# Fitting an antibody to a Coprothermobacter DUF3783 protein

The surface this antibody covers combines a short strand, stretches of helix and the loops that join them, with a mix of hydrophobic, polar and charged side chains. It belongs to a DUF3783 domain-containing protein from Coprothermobacter, and the sequence shown may be just one domain.

Target: MVASERFLLFHGFTEEELHVLIKTCKTLFPDKDLVFAVTTETNMQWKVSELIEEVLKEHEYMKQQKGV

Starting antibody Fv: VH: EVQLVESGGGLVQPGGSLRLSCATSGYVFTFYDIHWMRQAPGKGLEWVAGIEPKHGTASHNQRFMDRFTISVDKSTSTAYMQMNSLRAEDTAVYYCARKRNLPRVLPAENNPVWGQGTLVTVSS VL: DIQMTQSPSSLSASVGDRVTITCRASQDIGSYLNWYQQKPGKAPKLLIYYASNLQSGVPSRFSGSGSGTDYTLTISSLQPEDFATYYCQQSYRTQWTFGQGTKVEIK

The predicted pose of the binder on its target:
């Protein structure tokens, strides 16, 4: 299944490692809509389909807020 | 603006019950867990319970032995804490706070936002 | 439970002093460590998140450092409005835990 957004979920990385990973992903895919999130104790209990759905809802909400 | 407003505190006798509310606005309710903390007069902060609102999955501090239960109403963007069998040592200011349940790697919306608290006094 | 131990429990300082407060976790918390300031009758105010990041609107004299189990809050030049109680808090687990607090008093 190919979508307009590209979602990456990170588990167990430090903040410093995440900054490197995000920069690298943006360099590799400069024309893709990349969405980055991290695991928490709470969201690790969700089905993967639910994780994706919630991240994409939030991503769309945040795009609409930028119009202000 | 993001707001969390606690209400429902007051004076109650030992053995009584209260229901606290945490009314939220200014954000998408299901994107954030709700946590309840308390602070007894002159004492430190203590975590009481938390709830993930999409599924209603709650966690409780075992120290309170199931006397406090939490729930959410997604249609009104409100969290609740039912407090039963209240004791004098439960006298405290009770706070709710939000914490992002699916944090983005960029960061300010991930931070907890607290309400201003509601006082519960348990006294004969 | 992850225990959070703050040191000292209180200190006296003068305006202009450098103040250092430490917080130790009973296990590695991955820098998921917040610092709060609390004045009497008010809710805790977030100062520092993720160990070292300054919350918006917080003066730059506040800074945080540390990783793993050992964390420090520093006030580089104490101001009159900084006399308060300070708490560390871990958010690594769903059950949050707080340090016992450090009261900063005028000397």
């Amino acid at each position: 299944m190919v979508a307009s957004e590209r979602f990456l979920l990170f588990h167990g990385f430090t903040e410093e490692e995440l900054h490197v990973l995000i920069k690298t992903c943006k360099t590799l895919f400069p024309d893709k809509d990349l969405v980055f999130a991290v695991t928490t104790e709470t969201n690790m209990q969700w089905k993967v389909s639910e994780l994706i759905e919630e991240v994409l809802k939030e991503h769309e909400y945040m795009k609409q807020q930028k119009g202000v | 603006e993001v707001q969390l407003v606690e209400s429902g505190g007051g004076l109650v006798q030992p053995g009584g019950s209260l229901r606290l509310s945490c009314a939220t606005s200014g954000y998408v309710f299901t994107f954030y867990d709700i946590h309840w903390m308390r602070q007894a007069p002159g004492k430190g902060l203590e975590w009481v319970a938390g709830i993930e609102p999409k599924h209603g999955t709650a966690s409780h501090n075992q120290r309170f032995m199931d006397r406090f239960t939490i729930s959410v109403d997604k249609s009104t963007s409100t969290a609740y804490m039912q407090m039963n069998s209240l004791r004098a040592e439960d006298t405290a200011v009770y706070y709710c706070a939000r914490k992002r349940n699916l944090p983005r790697v960029l960061p300010a919306e991930n931070n907890p936002v607290w309400g201003q608290g509601t006082l519960v006094t348990v006294s004969s | 439970d992850i225990q959070m131990t703050q040191s000292p429990s209180s200190l006296s300082a003068s305006v202009g002093d450098r103040v250092t407060i430490t917080c130790r976790a009973s296990q590695d918390i991955g820098s998921y460590l917040n610092w709060y300031q609390q004045k009497p009758g008010k809710a805790p105010k977030l100062l520092i998140y993720y160990a070292s990041n300054l919350q918006s609107g917080v003066p730059s004299r506040f800074s945080g450092s540390g990783s793993g189990t050992d964390y420090t809050l520093t006030i580089s030049s104490l101001q009159p409005e900084d006399f308060a109680t300070y708490y560390c808090q871990q958010s690594y687990r769903t059950q949050w835990t707080f340090g016992q607090g450090t009261k900063v008093e005028i000397k």

Residues are numbered sequentially along each chain, without an antibody numbering scheme. Every structure here is predicted, and every verdict on binding is computed from those structures, not measured. Each mutant is made from, and compared with, the best design so far, called the baseline.

## The light-chain loops and heavy-chain CDR-H1

Light-chain N53R, in CDR-L2, leaves predicted binding unchanged. The model cannot place the antibody reliably with either residue, so there are no contacts to compare. The starting design remains the baseline.

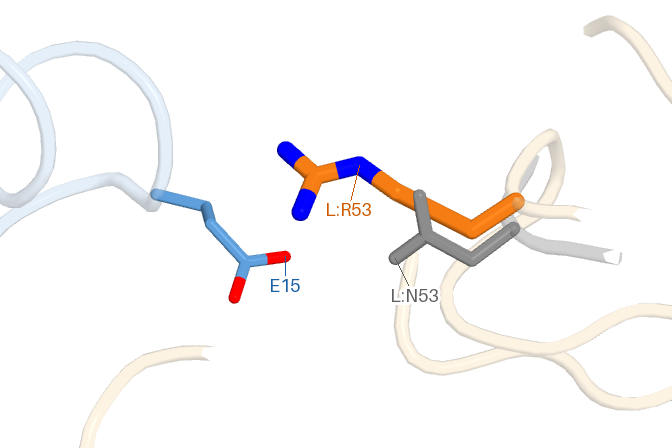
Light-chain N53R with target E15, showing the old side chain in gray, the new one in orange and the target in blue. Dashes in these pictures mark polar contacts in a single prediction; only those that persist from model to model count as bonds in the text.

Heavy-chain F31W together with light-chain N30 in place of glycine (G30N) ranks higher and becomes the baseline. A defined complex now appears, with heavy-chain W31 lying against target E58 and Y61, while light-chain N30 makes no consistent contact. The larger tryptophan ring plausibly covers this helix better, though neither replacement is tested alone.

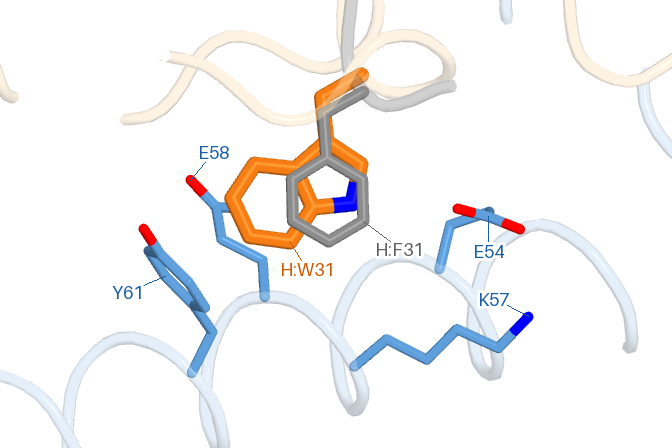
Heavy-chain F31W with target E54, K57, E58 and Y61.

## CDR-H3 and the target strand

With heavy-chain N101S, L102Q and R104I, all in CDR-H3, predicted binding is reduced. In the baseline, heavy-chain N101 hydrogen-bonds through its backbone to target T40 and N43, L102 touches a largely hydrophobic patch including target W46, L51 and V55, and R104 forms a salt bridge with target E58. The mutant has no reliable placement, so the loss cannot be traced to one position.

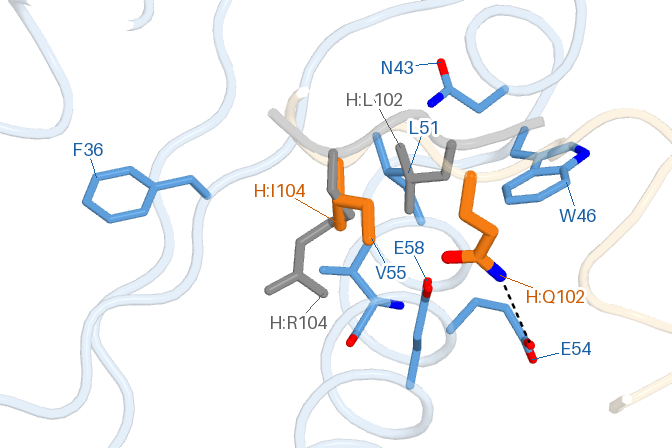
Heavy-chain L102Q and R104I with target F36, N43, W46, L51, E54, V55 and E58.

Heavy-chain P103G is predicted to bind better and is carried forward. Proline rests against target V38 and T40; glycine gives up that packing but keeps the backbone hydrogen bond to V38. Heavy-chain L102 shifts from target L51 and V55 toward E58, and heavy-chain K54 reaches target W46. Removing the rigid ring may let the loop settle more comfortably along the strand.

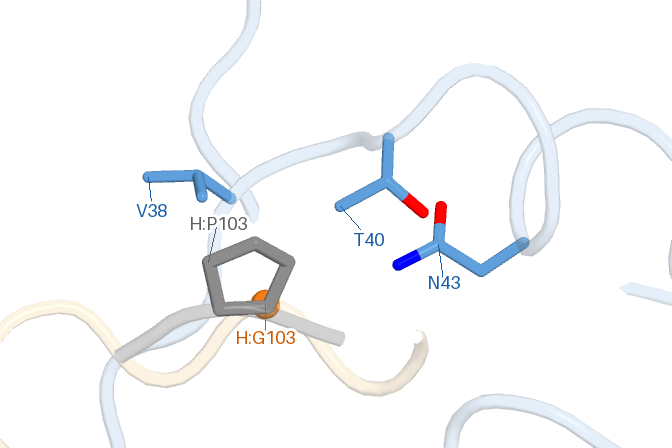
Heavy-chain P103G with target V38, T40 and N43.

Pairing heavy-chain L102I with light-chain Y50S makes no clear difference to predicted binding, and the baseline stays. Isoleucine still meets target W46 and E58, though it loses E54 and the backbone bond to N43. Serine only grazes target E15, where tyrosine had packed. The model appears to tolerate these losses.

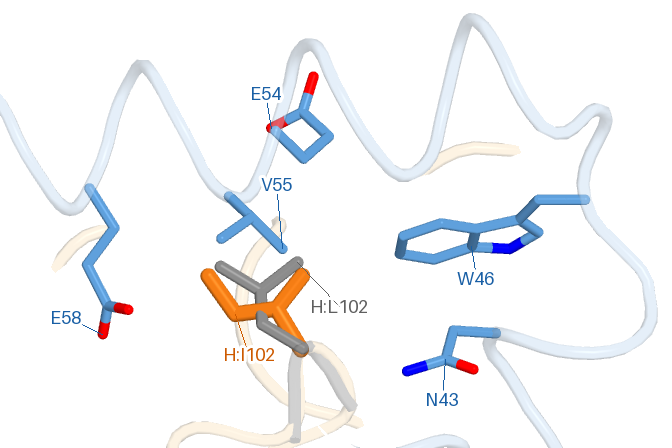
Heavy-chain L102I with target N43, W46, E54, V55 and E58.

## Polar contacts around the central loop and helix

The mutant carrying heavy-chain D33G and R104F with light-chain T94A ranks far lower. Heavy-chain D33 had hydrogen-bonded to target T42, light-chain T94 to target E41, and heavy-chain R104 to the backbone of target F36, besides pairing with E58. None of the new side chains can make such bonds, which may be why no dependable complex emerges.

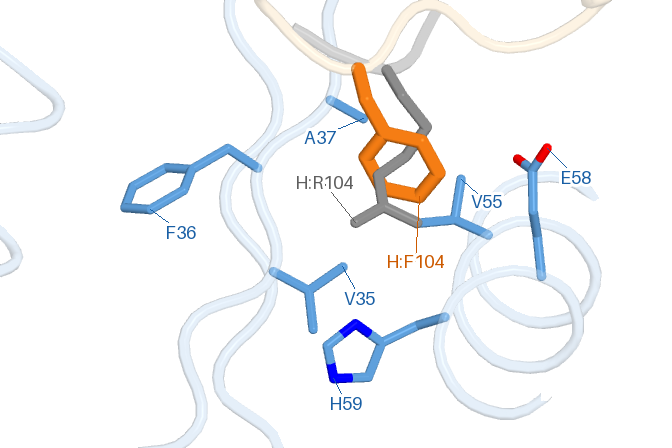
Heavy-chain R104F with target V35, F36, A37, V55, E58 and H59.

Heavy-chain H55D and L102I, combined with light-chain R93L, make binding much less likely by the model. The placement becomes uncertain. Isoleucine was tolerated earlier, and light-chain R93 only brushes target E41, so suspicion falls on the aspartate. It replaces a histidine that touches target W46 and hydrogen-bonds to E50, and may be repelled by that glutamate.

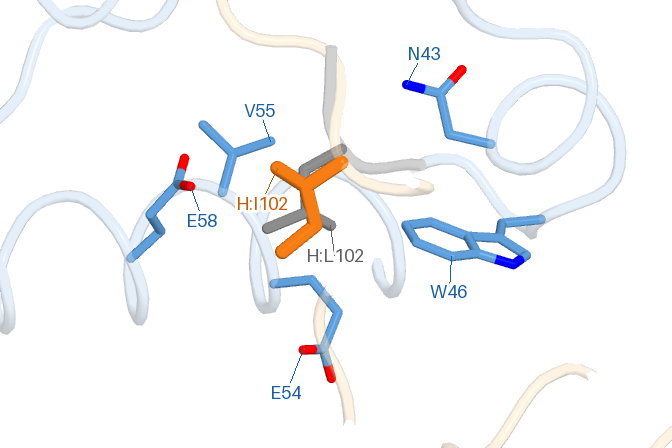
Heavy-chain L102I with target N43, W46, E54, V55 and E58.

On its own, heavy-chain R104L is predicted to bind worse. Leucine still lies against target E58, but the salt bridge and the hydrogen bond to the target F36 backbone are gone. This isolated change suggests that the site wants arginine's charged, hydrogen-bonding tip as well as its hydrocarbon stem.

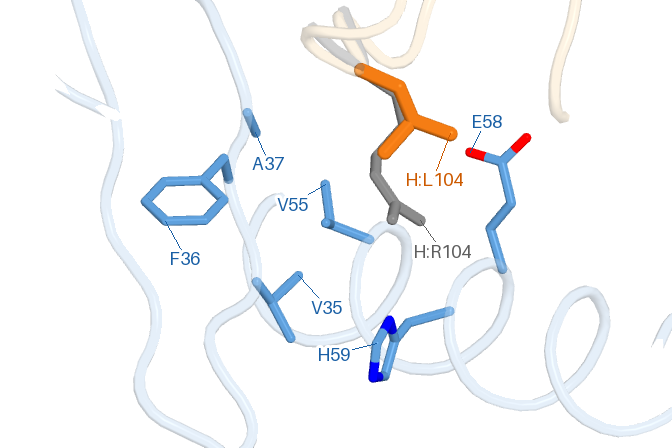
Heavy-chain R104L with target V35, F36, A37, V55, E58 and H59.

When heavy-chain E52Y and G103V join light-chain R93K, predicted binding is sharply reduced. No trustworthy arrangement remains to inspect. Tyrosine adds bulk where heavy-chain E52 meets target T42 and W46, and branched valine restricts the backbone that bonds to target V38. Either seems more disruptive than exchanging one positive residue for another.

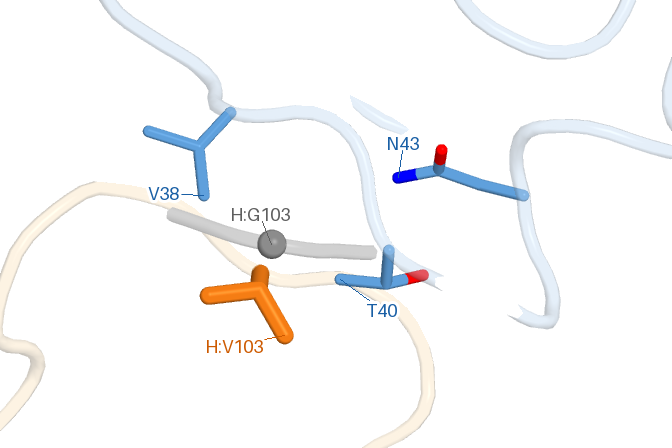
Heavy-chain G103V with target V38, T40 and N43.

Heavy-chain N101E plus light-chain Y49F ranks lower. The glutamate keeps the backbone bonds to target T40 and N43 and adds a side-chain bond to T40, but loses contact with W46. Heavy-chain V105 also leaves target L18, while the light-chain framework position has no lasting contact either way. Lost packing, or added negative charge near an acidic surface, may outweigh the new bond.

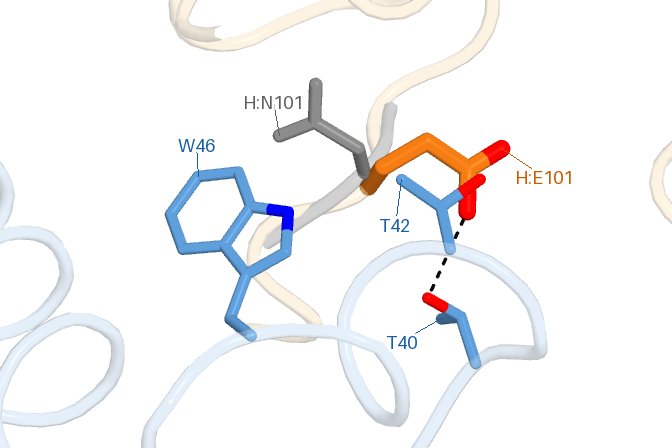
Heavy-chain N101E with target T40, T42 and W46.

## The patch around target W46

Combining heavy-chain D33W and L102F with light-chain Y49K gives a design predicted to bind far worse. The model no longer settles on a complex. Tryptophan removes the aspartate's hydrogen bond to target T42, and both new rings may crowd the surface around target T42 and W46, although the lysine could also contribute.

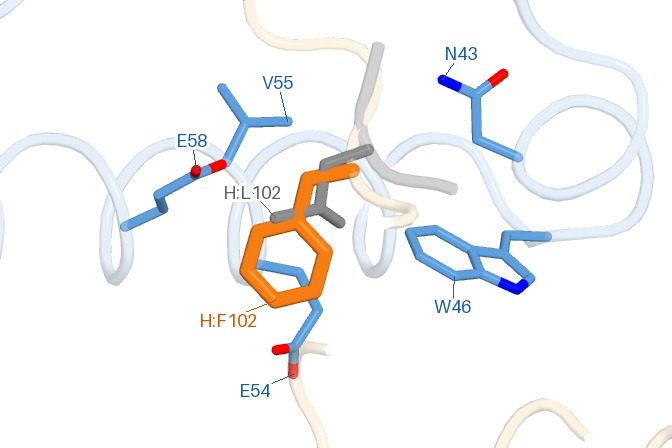
Heavy-chain L102F with target N43, W46, E54, V55 and E58.

Heavy-chain L102Q with light-chain Y50V is less likely to bind, by the model. Valine still touches target E15, and glutamine keeps W46 while adding a hydrogen bond to target E58. However, heavy-chain R104 loses its salt bridge to that glutamate, and heavy-chain N101 its backbone bond to target N43. A polar residue at heavy-chain 102 may compete with its neighbors.

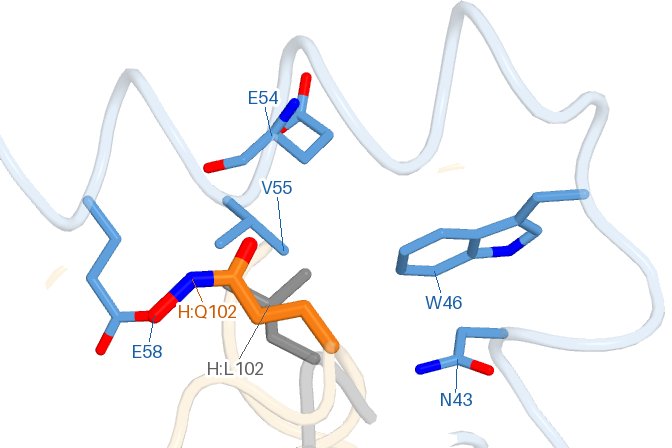
Heavy-chain L102Q with target N43, W46, E54, V55 and E58.

## CDR-H3 between the strand and the first helix

With heavy-chain V105F and N110D, predicted binding is improved, and both enter the baseline. Valine had touched target L18, I22, F36 and A37. Phenylalanine trades A37 for H19 and V38 and forms a backbone hydrogen bond with F36, while light-chain N30 gains a bond to the target F13 backbone. Heavy-chain position 110 has no regular target contact, so fuller coverage of this hydrophobic patch is the likelier explanation.

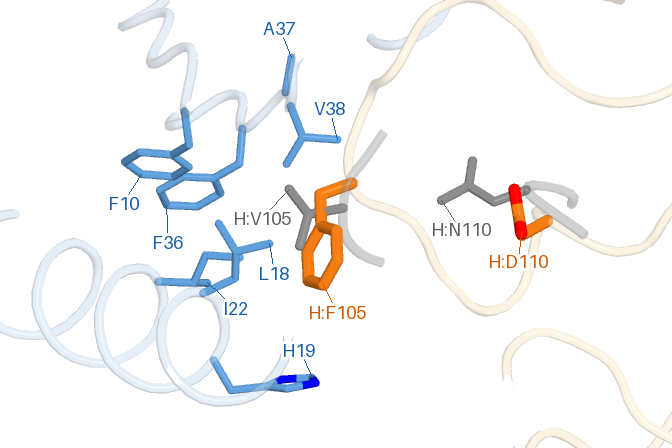
Heavy-chain V105F and N110D with target F10, L18, H19, I22, F36, A37 and V38.

Heavy-chain G103F alongside light-chain N30Q ranks much lower. The new ring packs against target V38 and T40, but heavy-chain L102 loses target N43 and W46, and heavy-chain F105 loses its bond to target F36. Light-chain Q30 also gives up asparagine's bonds to the backbone of target F13 and E15. The ring may displace the loop, and glutamine may be too long for its site.

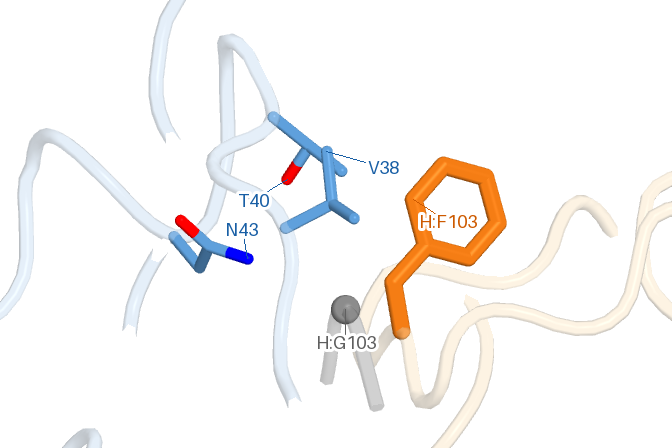
Heavy-chain G103F with target V38, T40 and N43.

For heavy-chain E52D, G103D and R104L, predicted binding falls steeply. The antibody cannot be positioned with confidence. Leucine at 104 was already unfavorable alone, and here it removes an arginine that lies along target V55, E58, H59 and M62. Aspartate at 103 may add to the cost by putting a charge beside hydrophobic target V38.

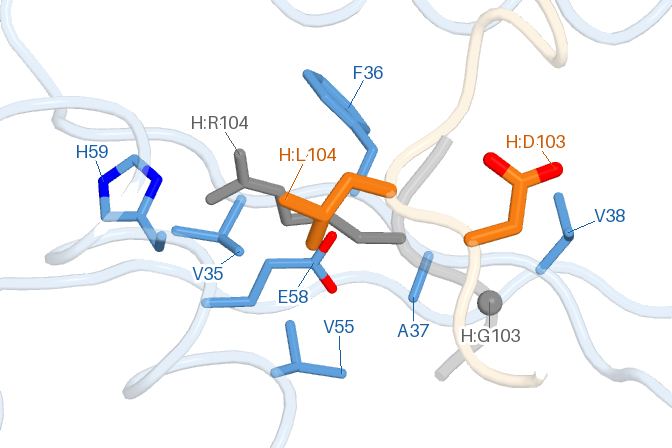
Heavy-chain R104L and G103D with target V35, F36, A37, V38, V55, E58 and H59.

## CDR-H2 and the neighboring loops

Heavy-chain E52D, R100T and L106K together rank higher, giving a new baseline. The shorter aspartate stays against target T42 and now hydrogen-bonds to W46. Heavy-chain R100's salt bridge with target E58 disappears, and neither T100 nor K106 holds a target contact. The new bond may help, though credit cannot be divided. Aspartate at 52 now seems an unlikely cause of the previous mutant's drop.

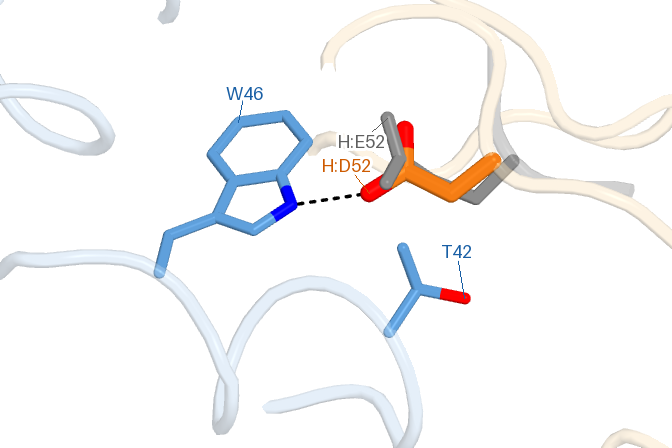
Heavy-chain E52D with target T42 and W46.

The model rates heavy-chain G103N with F105L as far less likely to bind. Asparagine packs against target V38 and T40, as proline and phenylalanine did, while heavy-chain L102 and R104 lose their bonds to target N43 and F36. Leucine at 105 keeps target I22 and touches V38 but misses L18 and H19. A crowded strand and a less covered helix may both contribute.

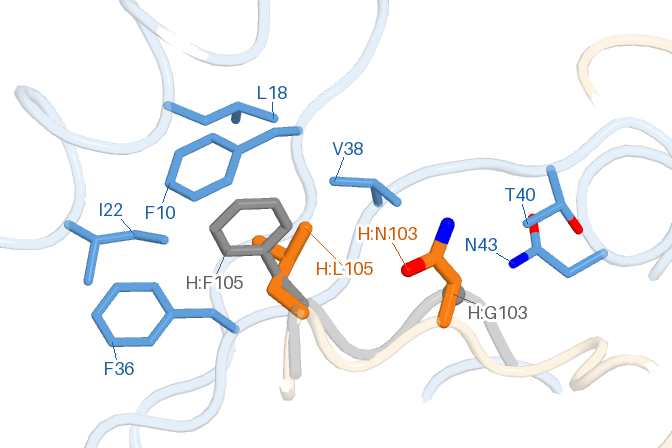
Heavy-chain F105L and G103N with target F10, L18, I22, F36, V38, T40 and N43.

Heavy-chain F29L, H55L and N111A yield a design predicted to bind better, and all are kept. Leucine at 55 gives up the hydrogen bond to target E50 but lies against Q45 as well as W46, and light-chain R93 gains a salt bridge with target E41. The other replacements make no persistent target contact, though indirect effects are possible. The histidine's bond appears dispensable, which fits charge repulsion as the trouble with H55D.

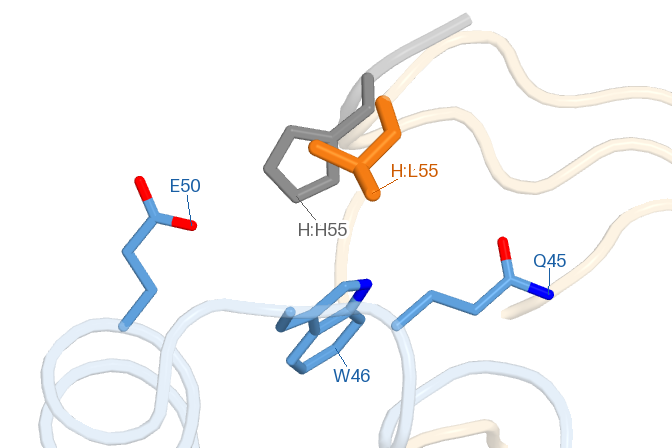
Heavy-chain H55L with target Q45, W46 and E50.

## The whole interface

This mutant is the best overall, ranking far above the start with a confidently predicted interface. It carries heavy-chain F29L, F31W, E52D, H55L, R100T, P103G, V105F, L106K, N110D and N111A, plus light-chain G30N.

Final design: VH: EVQLVESGGGLVQPGGSLRLSCATSGYVLTWYDIHWMRQAPGKGLEWVAGIDPKLGTASHNQRFMDRFTISVDKSTSTAYMQMNSLRAEDTAVYYCARKTNLGRFKPAEDAPVWGQGTLVTVSS VL: DIQMTQSPSSLSASVGDRVTITCRASQDINSYLNWYQQKPGKAPKLLIYYASNLQSGVPSRFSGSGSGTDYTLTISSLQPEDFATYYCQQSYRTQWTFGQGTKVEIK

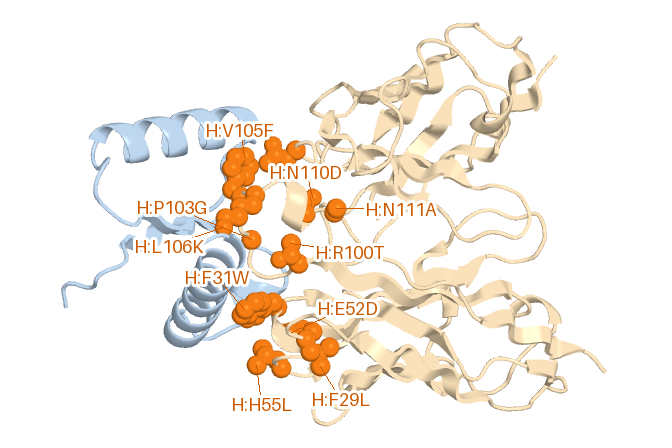
The whole final complex, with the target in pale blue, the binder in pale orange and side chains that differ from the start as orange spheres.

The predictions favor an interface centered on heavy-chain CDR-H3. Its N101 and hydrophobic L102 cover target W46 and make backbone bonds to the adjoining target residues, while G103 bonds to target V38 without adding bulk. Heavy-chain R104 supplies a positive, hydrogen-bonding tip for target E58 and F36, and F105 lays a large ring over target L18, H19 and I22. The preferences for glycine at 103 and arginine at 104 are the firmest, since they rest on single replacements.

Around that core, the model favors heavy-chain W31 against target K57, E58 and Y61, short acidic heavy-chain D33 and D52 by target T42, and hydrophobic heavy-chain L55 beside target W46. Light-chain N30 bonds to the backbone of target F13 and E15, while light-chain R93 and T94 engage target E41.

The predictions argue against any side chain tried at heavy-chain 103 and against nonpolar replacements at 104. More tentatively, they disfavor large rings at heavy-chain 33, 52 and 102, negative charge at heavy-chain 55 and 101, and glutamine at heavy-chain 102. Added contacts appear to help only when CDR-H3 can keep its fit along the target strand.